Reading a minibinder interface, mutant by mutant

One lysine stands out on our target, a pyridoxamine 5'-phosphate oxidase N-terminal domain-containing protein. It sits where a strand gives way to a helix, and the starting 63-residue minibinder wraps a loop around it. All structures here are models, and every effect on binding is a computed estimate that no experiment has checked.

Target: MGIKLTKSDITFIKQLPIGRLATATEDCEPIVRPVWPVFDGVYVYIASDPDTPKLEQIESNPQVSIVFDDYDPNNWSNIKGVRIQGEAELLWNGEEYRYAHDLLKEKYPEYRTEEGGWKEGDLPIIKITPTFVNRWSSGSSWKK

Starting binder: NSSRSLMEIIDRIFDVSPDQTVDVTELIRLREEYRAARLRGDAAAIERLREEADALLAEIRAQ

Structure prediction before any mutation:
């Protein structure tokens, strides 16, 4: 039994600019915040400022969850979400780092600017390897 | 006419119809084994993994 997604699910995740990343403290307290993720159909990559609490959390507990959602509060029949649970690790340099960095720059114009850009090694990139996916869409899955 | 790399084949896997299903667990395995094979310089494993990716693409297209 493994993770299966339709092409439509994958496109949905790729198109969303914001995801909500949950991490846990050493004492298993959940913390969630918005992030700028890129999804290549297999892995999720997220740039992070160095020395932030989420990095310490990931190093002590690599289990993470990220939610991608598109909800219209004025039209509940037009909703969709995908939750990816997985294991996070930090990339600092190397071939996969440069690959992920290029994907992030393709998706986010801000990362191509002098102010928002960075050089390999200045920031870690969080890599999430999916272990479980749940998805839902339209109001029928909520009420019917 | 030249053989496609594993990463190029994986990109083509996502160029399928919206309701066709991709086995992400299998893609994770292929990508992780490919990374390991490249790090150890195992050309035979790299070629085998490329052939496995081609087979996976063919399975998706046959859905």
């Amino acid at each position: 039994m493994g993770i299966k997604l339709t092409k439509s699910d994958i496109t949905f995740i790729k198109q969303l600019p914001i995801g909500r990343l949950a991490t846990a403290t050493e004492d298993c307290e959940p913390i969630v915040r918005p992030v700028w993720p890129v999804f290549d159909g297999v892995y999720v990559y997220i740039a992070s400022d160095p020395d932030t609490p989420k990095l310490e959390q990931i190093e002590s507990n690599p289990q993470v969850s990220i939610v991608f959602d598109d909800y219209d509060p004025n039209n509940w029949s037009n909703i969709k979400g995908v939750r990816i649970q997985g294991e996070a690790e930090l990339l600092w340099n190397g071939e996969e780092y440069r690959y992920a960095h290029d994907l992030l720059k393709e998706k986010y114009p801000e990362y191509r600017t002098e102010e928002g850009g960075w050089k390999e090694g200045d920031l870690p990139i969080i890599k999430i390897t999916p272990t479980f996916v749940n998805r839902w869409s339209s109001g029928s899955s909520w009420k019917k | 006419n030249s053989s496609r790399s594993l990463m190029e084949i994986i990109d083509r896997i996502f160029d399928v119809s919206p309701d066709q299903t991709v086995d992400v667990t299998e893609l994770i395995r292929l990508r992780e084994e490919y990374r390991a094979a490249r790090l150890r310089g195992d050309a035979a494993a790299i070629e085998r993994l490329r052939e496995e990716a081609d087979a996976l693409l063919a399975e998706i297209r046959a859905q």

That lysine is target K7. Beside it, the binder's short strand pairs with the target's backbone. The binder's first helix reaches target I10 and Y99, while its second crosses target V42 and Y43 toward several charged residues. Mutations are always in the binder, and each mutant is built on and compared with the reference, the best design so far.

Problem: After V22S+I28N, does the binder attach better?

Solution: No, it is predicted to attach far less well. Strand residue V22 packed against target I10, and I28, in the second helix, against target V42 and T129. The mutant cannot be placed reliably. Small polar groups probably cover these greasy surfaces poorly, though we cannot apportion the blame.

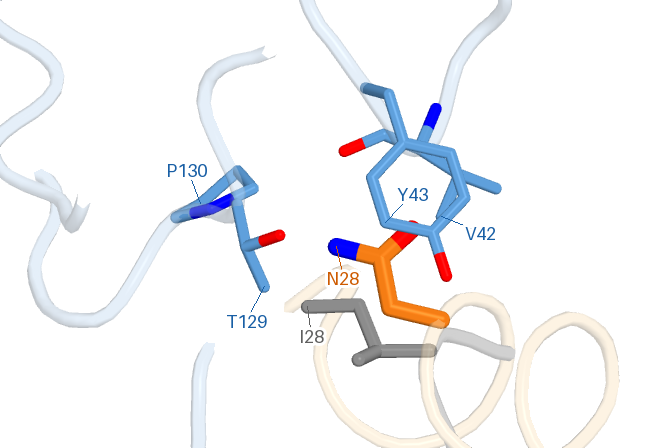
I28N laid onto the earlier pose near target V42, Y43, T129 and P130, with the old side chain gray, the new one orange and target residues blue. Dashes in these pictures mark polar contacts in a single prediction; only those that persist from model to model count as bonds in the text.

Problem: Is binding better after Q20V+E32D, or not?

Solution: Not better: it is predicted to be worse, and the pose becomes uncertain. Loop residue Q20 bonded to target K7 backbone to backbone, and E32, in the second helix, hydrogen-bonded to target Y43. Branched valine might strain the loop, or the shorter aspartate might fall short.

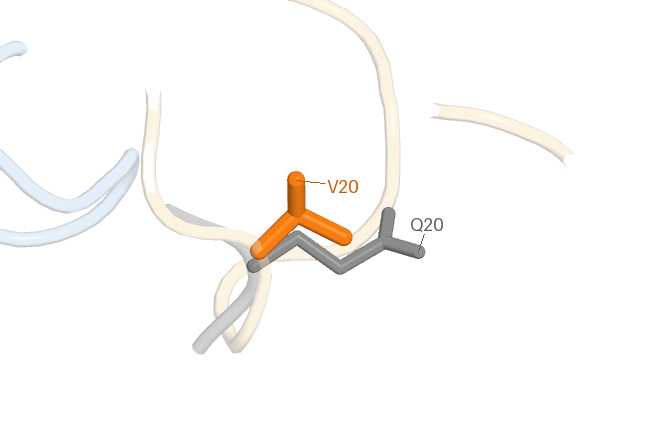
Q20V, with no target residue near enough to draw.

Problem: If we introduce V22I, should we expect improvement?

Solution: Yes, expect a large one. Like valine, isoleucine bonds to the backbone of target L5 and packs against target I10. The partners are unchanged, so we can only infer that the extra carbon fills the space better while keeping the branched shape strands favor. This becomes the reference.

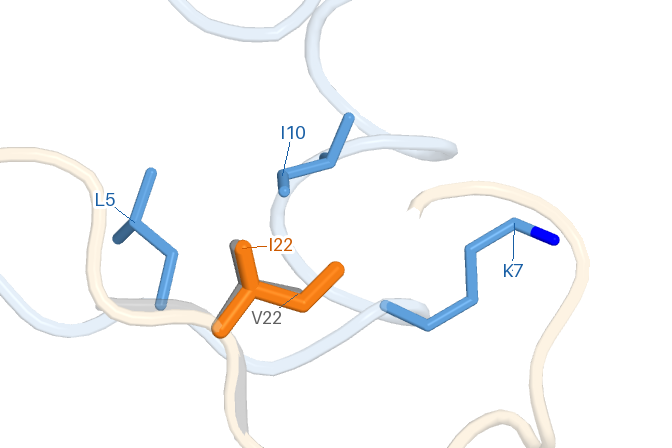
V22I beside target L5, K7 and I10.

Problem: Would you expect I22M+R31I to loosen the binder's hold?

Solution: Yes, the predicted hold is much looser, with no dependable pose. Methionine gives up the branching at strand position 22. In the second helix, R31 formed a salt bridge with target D40 and lay against target Y43, and isoleucine cannot replace that charge. Either loss could be responsible.

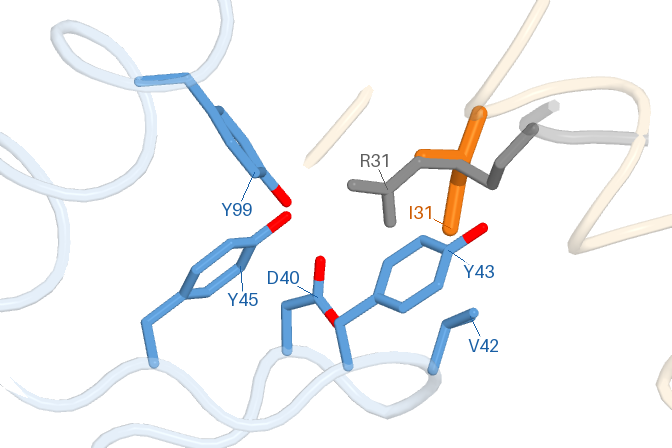
R31I among target D40, V42, Y43, Y45 and Y99.

Problem: What does Q20A+R35K do to recognition of the target?

Solution: Predicted recognition improves. Alanine keeps the loop's backbone bond to target K7, which needs no glutamine side chain. In the second helix, R35 only grazed target E96 in the reference, whereas lysine forms a salt bridge with it, despite the like charge of target K127 nearby. That bridge may help, but the credit belongs to the pair, and both enter the reference.

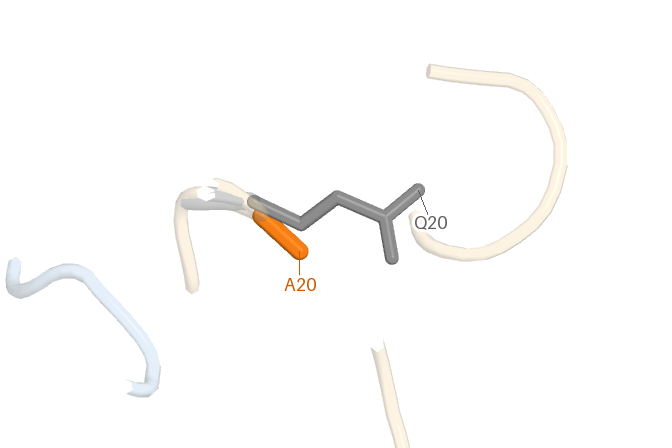
Q20A, with no target residue within drawing range.

Problem: Does the binder attach better with I28F+R38D?

Solution: No, predicted attachment is far poorer, and the model finds no convincing placement. I28 nestled against target V42, T129 and P130, where a ring may be too bulky. Farther along that helix, R38 paired with target E95, and aspartate would face that acid with another negative charge.

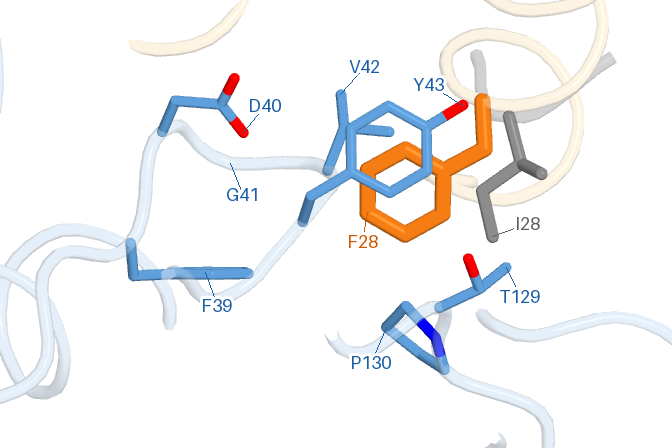
I28F laid onto the earlier pose near target V42, Y43, T129 and P130.

Problem: Is binding better after M7L+V16I?

Solution: No, it is computed to be far worse. In the first helix, leucine still meets target Y99, as methionine did. In the loop, isoleucine only brushes target K7, where valine packed against it, and binder F14 loses target G41. Such modest shifts do not fully explain the drop.

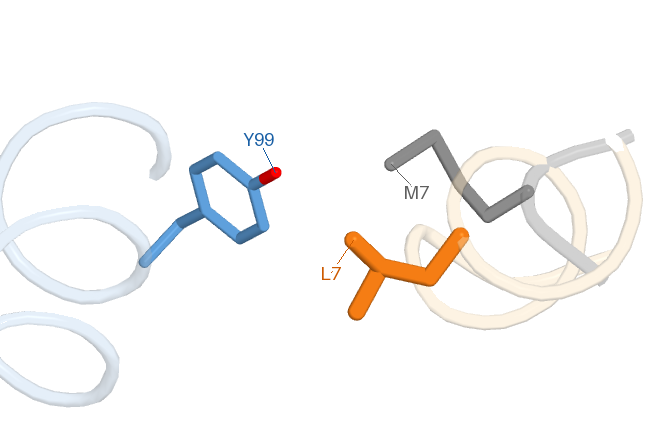
M7L beside target Y99, with the old binder laid onto the new pose.

Problem: Should we expect I28R to improve the binder?

Solution: No, expect a decline. Arginine packs against target V42, Y43 and T129 and hydrogen-bonds to the backbone of target P130, while binder D23 gains contact with target K4. But binder M7 leaves target Y99, and binder E32 loses a salt bridge to target K127. The long, charged side chain seems to fit locally at a cost elsewhere.

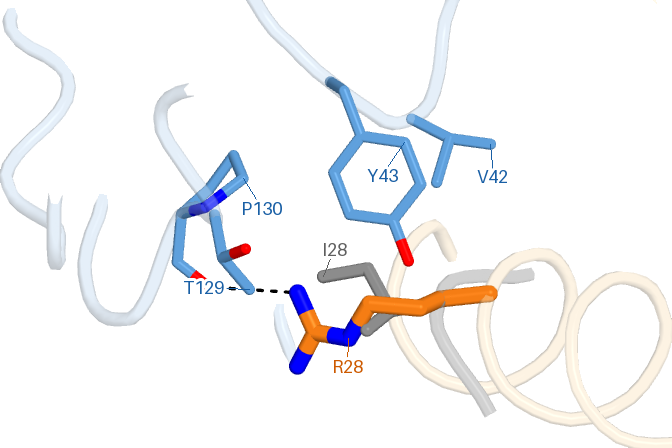
I28R beside target V42, Y43, T129 and P130.

Problem: Would F14H+V24F loosen the hold?

Solution: Yes, greatly, by prediction, and the binder's position is left in doubt. F14, in the first helix, covered target I10 and G41, and histidine is more polar. V24, at the start of the second helix, bonded to the backbone of target I3 and packed against target I3 and L5. A ring there could crowd the pairing.

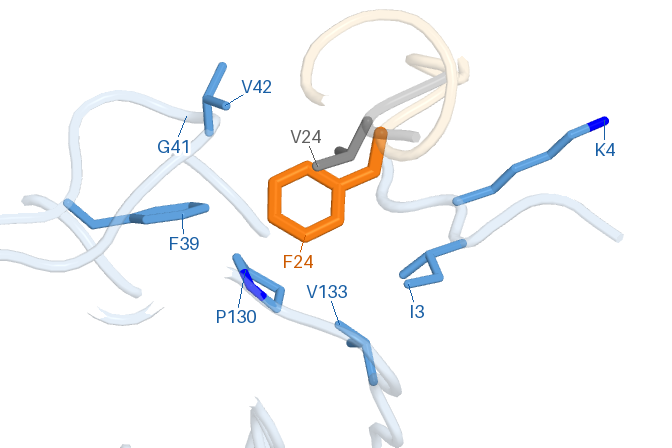
V24F near target I3, K4, F39, V42 and P130.

Problem: How does E32M+K35I affect recognition?

Solution: Predicted recognition suffers badly, and no trustworthy pose emerges. E32 engaged target Y43 and K127, and K35 paired with target E96. Hydrophobic replacements can make neither the hydrogen bond nor the salt bridges, which suggests that this stretch of the second helix needs some polar character.

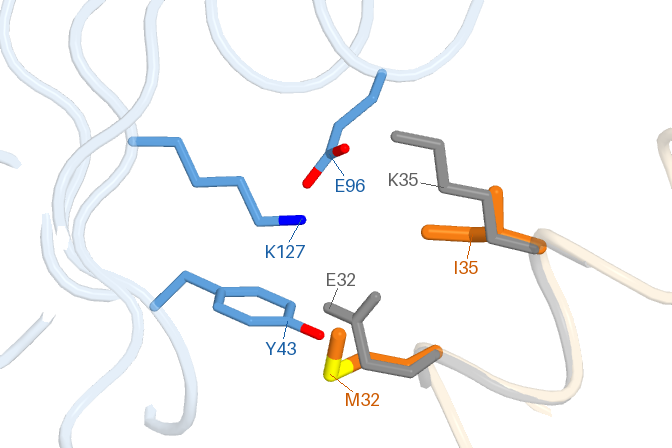
E32M+K35I laid onto the earlier pose near target Y43, E96 and K127.

Problem: After V16I+R31F, is attachment better?

Solution: No, it is predicted to be far weaker, with the pose unresolved. V16 rested on target K7. R31 bridged to target D40, hydrogen-bonded to target Y45 and packed against target V42 and Y43. Phenylalanine could offer only the packing. Still, V16I also appeared in an earlier poor mutant, so we cannot single out R31F.

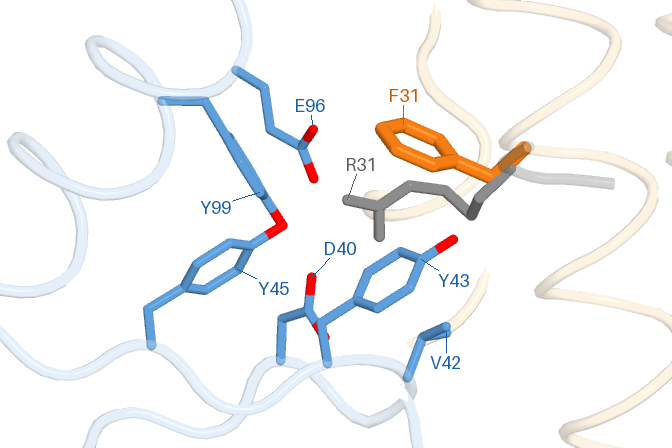
R31F among target D40, V42, Y43 and Y45.

Problem: Is binding better after M7I+V16E, or not?

Solution: Not better; the prediction is far worse. Isoleucine keeps the contact with target Y99. Glutamate might seem a natural partner for target K7, yet it makes no lasting contact where valine packed, and binder I22 loses target I10. Perhaps compact valine helps seat the loop, though it is never changed alone.

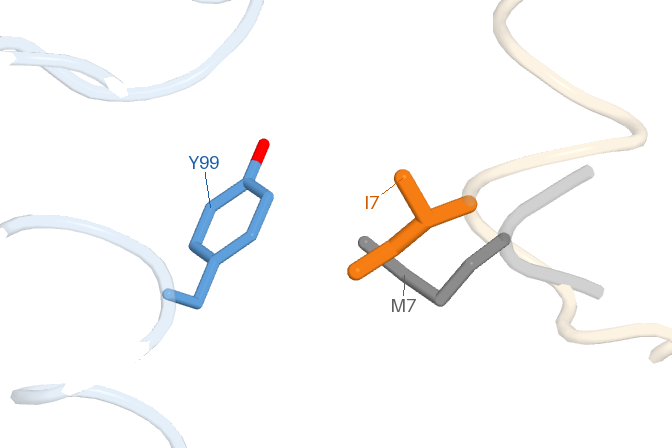
M7I beside target Y99.

Problem: If we introduce F14M+E32Q, should we expect improvement?

Solution: Yes, improvement is expected. Methionine keeps phenylalanine's backbone hydrogen bond to target K7 and its packing on target I10 and G41, and binder V16 gains a backbone hydrogen bond to that lysine. Glutamine gives up the bonds to target Y43 and K127, only skimming target Y43 and T129, so those bonds appear dispensable here. Flexible methionine may let the loop settle, but neither mutation is tested alone. Both join the reference.

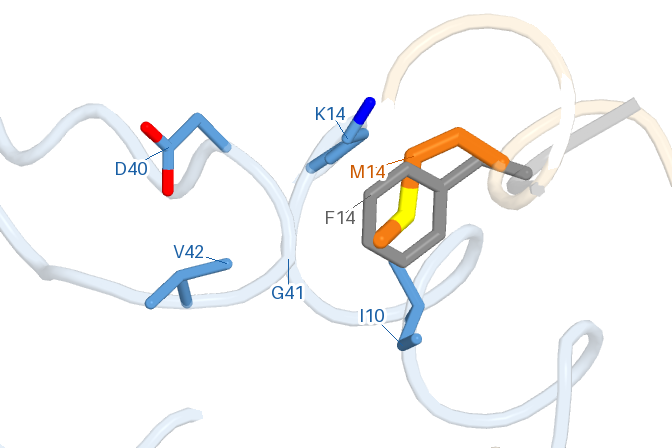
F14M near target I10, K14, D40, G41 and V42.

Problem: Would you expect S17Y+L27W to loosen the hold?

Solution: Yes, the modelled hold is far looser, and the binder has no clear position. Loop residue S17 had only glancing contact with target K7, while L27, in the second helix, packed on target V42. Both become large aromatics, and either might lack room.

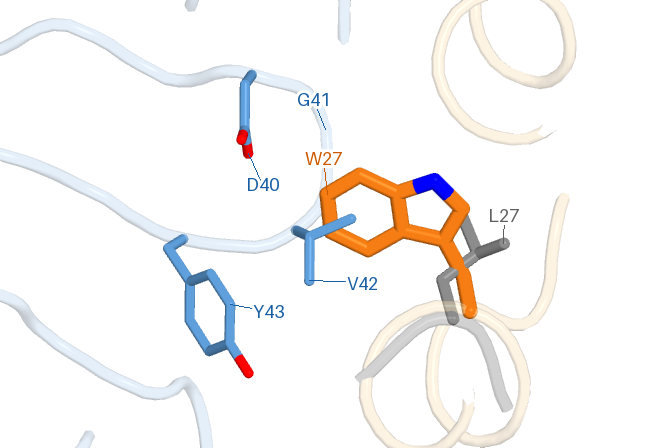
L27W laid onto the earlier pose near target D40, G41, V42 and Y43.

Problem: What does L27M do to recognition?

Solution: Predicted recognition suffers. Methionine still reaches target V42, but binder M14 loses target I10 and G41, and binder R31 loses target V42. Leucine's shape may therefore support its neighbors' packing as well as its own.

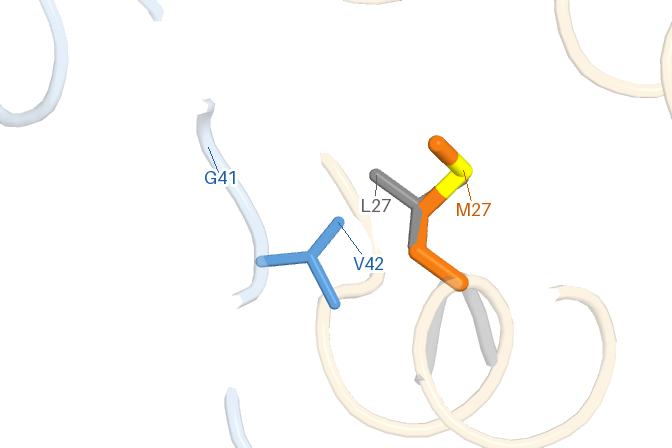
L27M beside target G41 and V42.

Problem: Does the binder attach better after I22E+R38K?

Solution: No, it is predicted to attach far less well, without a credible pose. I22 packed against target K7 and I10, and glutamate puts a charge on that largely nonpolar contact. Lysine keeps the positive charge with which R38 met target E95, so I22E is the likelier cause, though unproven.

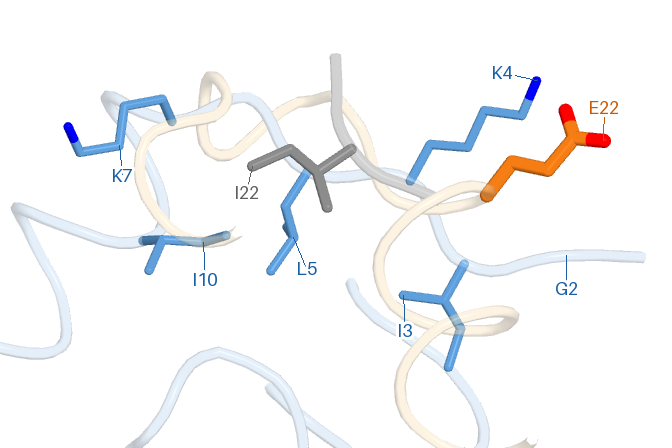
I22E laid onto the earlier pose near target L5, K7 and I10.

The best design carries F14M+Q20A+V22I+E32Q+R35K. It is predicted to bind far better than the start, with a confidently modelled interface.

Final binder: NSSRSLMEIIDRIMDVSPDATIDVTELIRLRQEYKAARLRGDAAAIERLREEADALLAEIRAQ

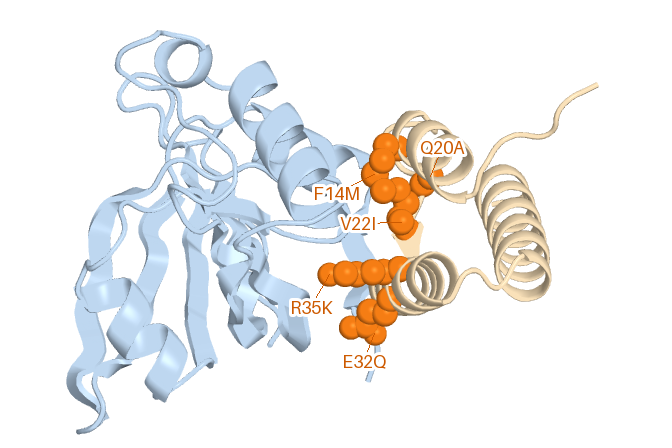
The final complex, target pale blue and binder pale orange, with side chains that differ from the start as orange spheres.

What does this target want? The predictions favor backbone pairing from binder positions 18 to 25 along target I3 to S8, supported by compact hydrophobic side chains. Isoleucine at binder position 22, against target I10, is the clearest gain. Single mutations also favor binder L27 over methionine and I28 over arginine, both against target V42.

The remaining preferences rest on paired mutations. On the binder, they favor methionine at 7 and 14, valine at 16 and 24, alanine at 20 and polar glutamine at 32. They also favor a positive face on the second helix, with R31, K35 and R38 meeting target D40, E96 and E95. They argue against polar residues at binder positions 22 and 28, large rings at 24, 27 and 28, and removing or reversing those positive charges.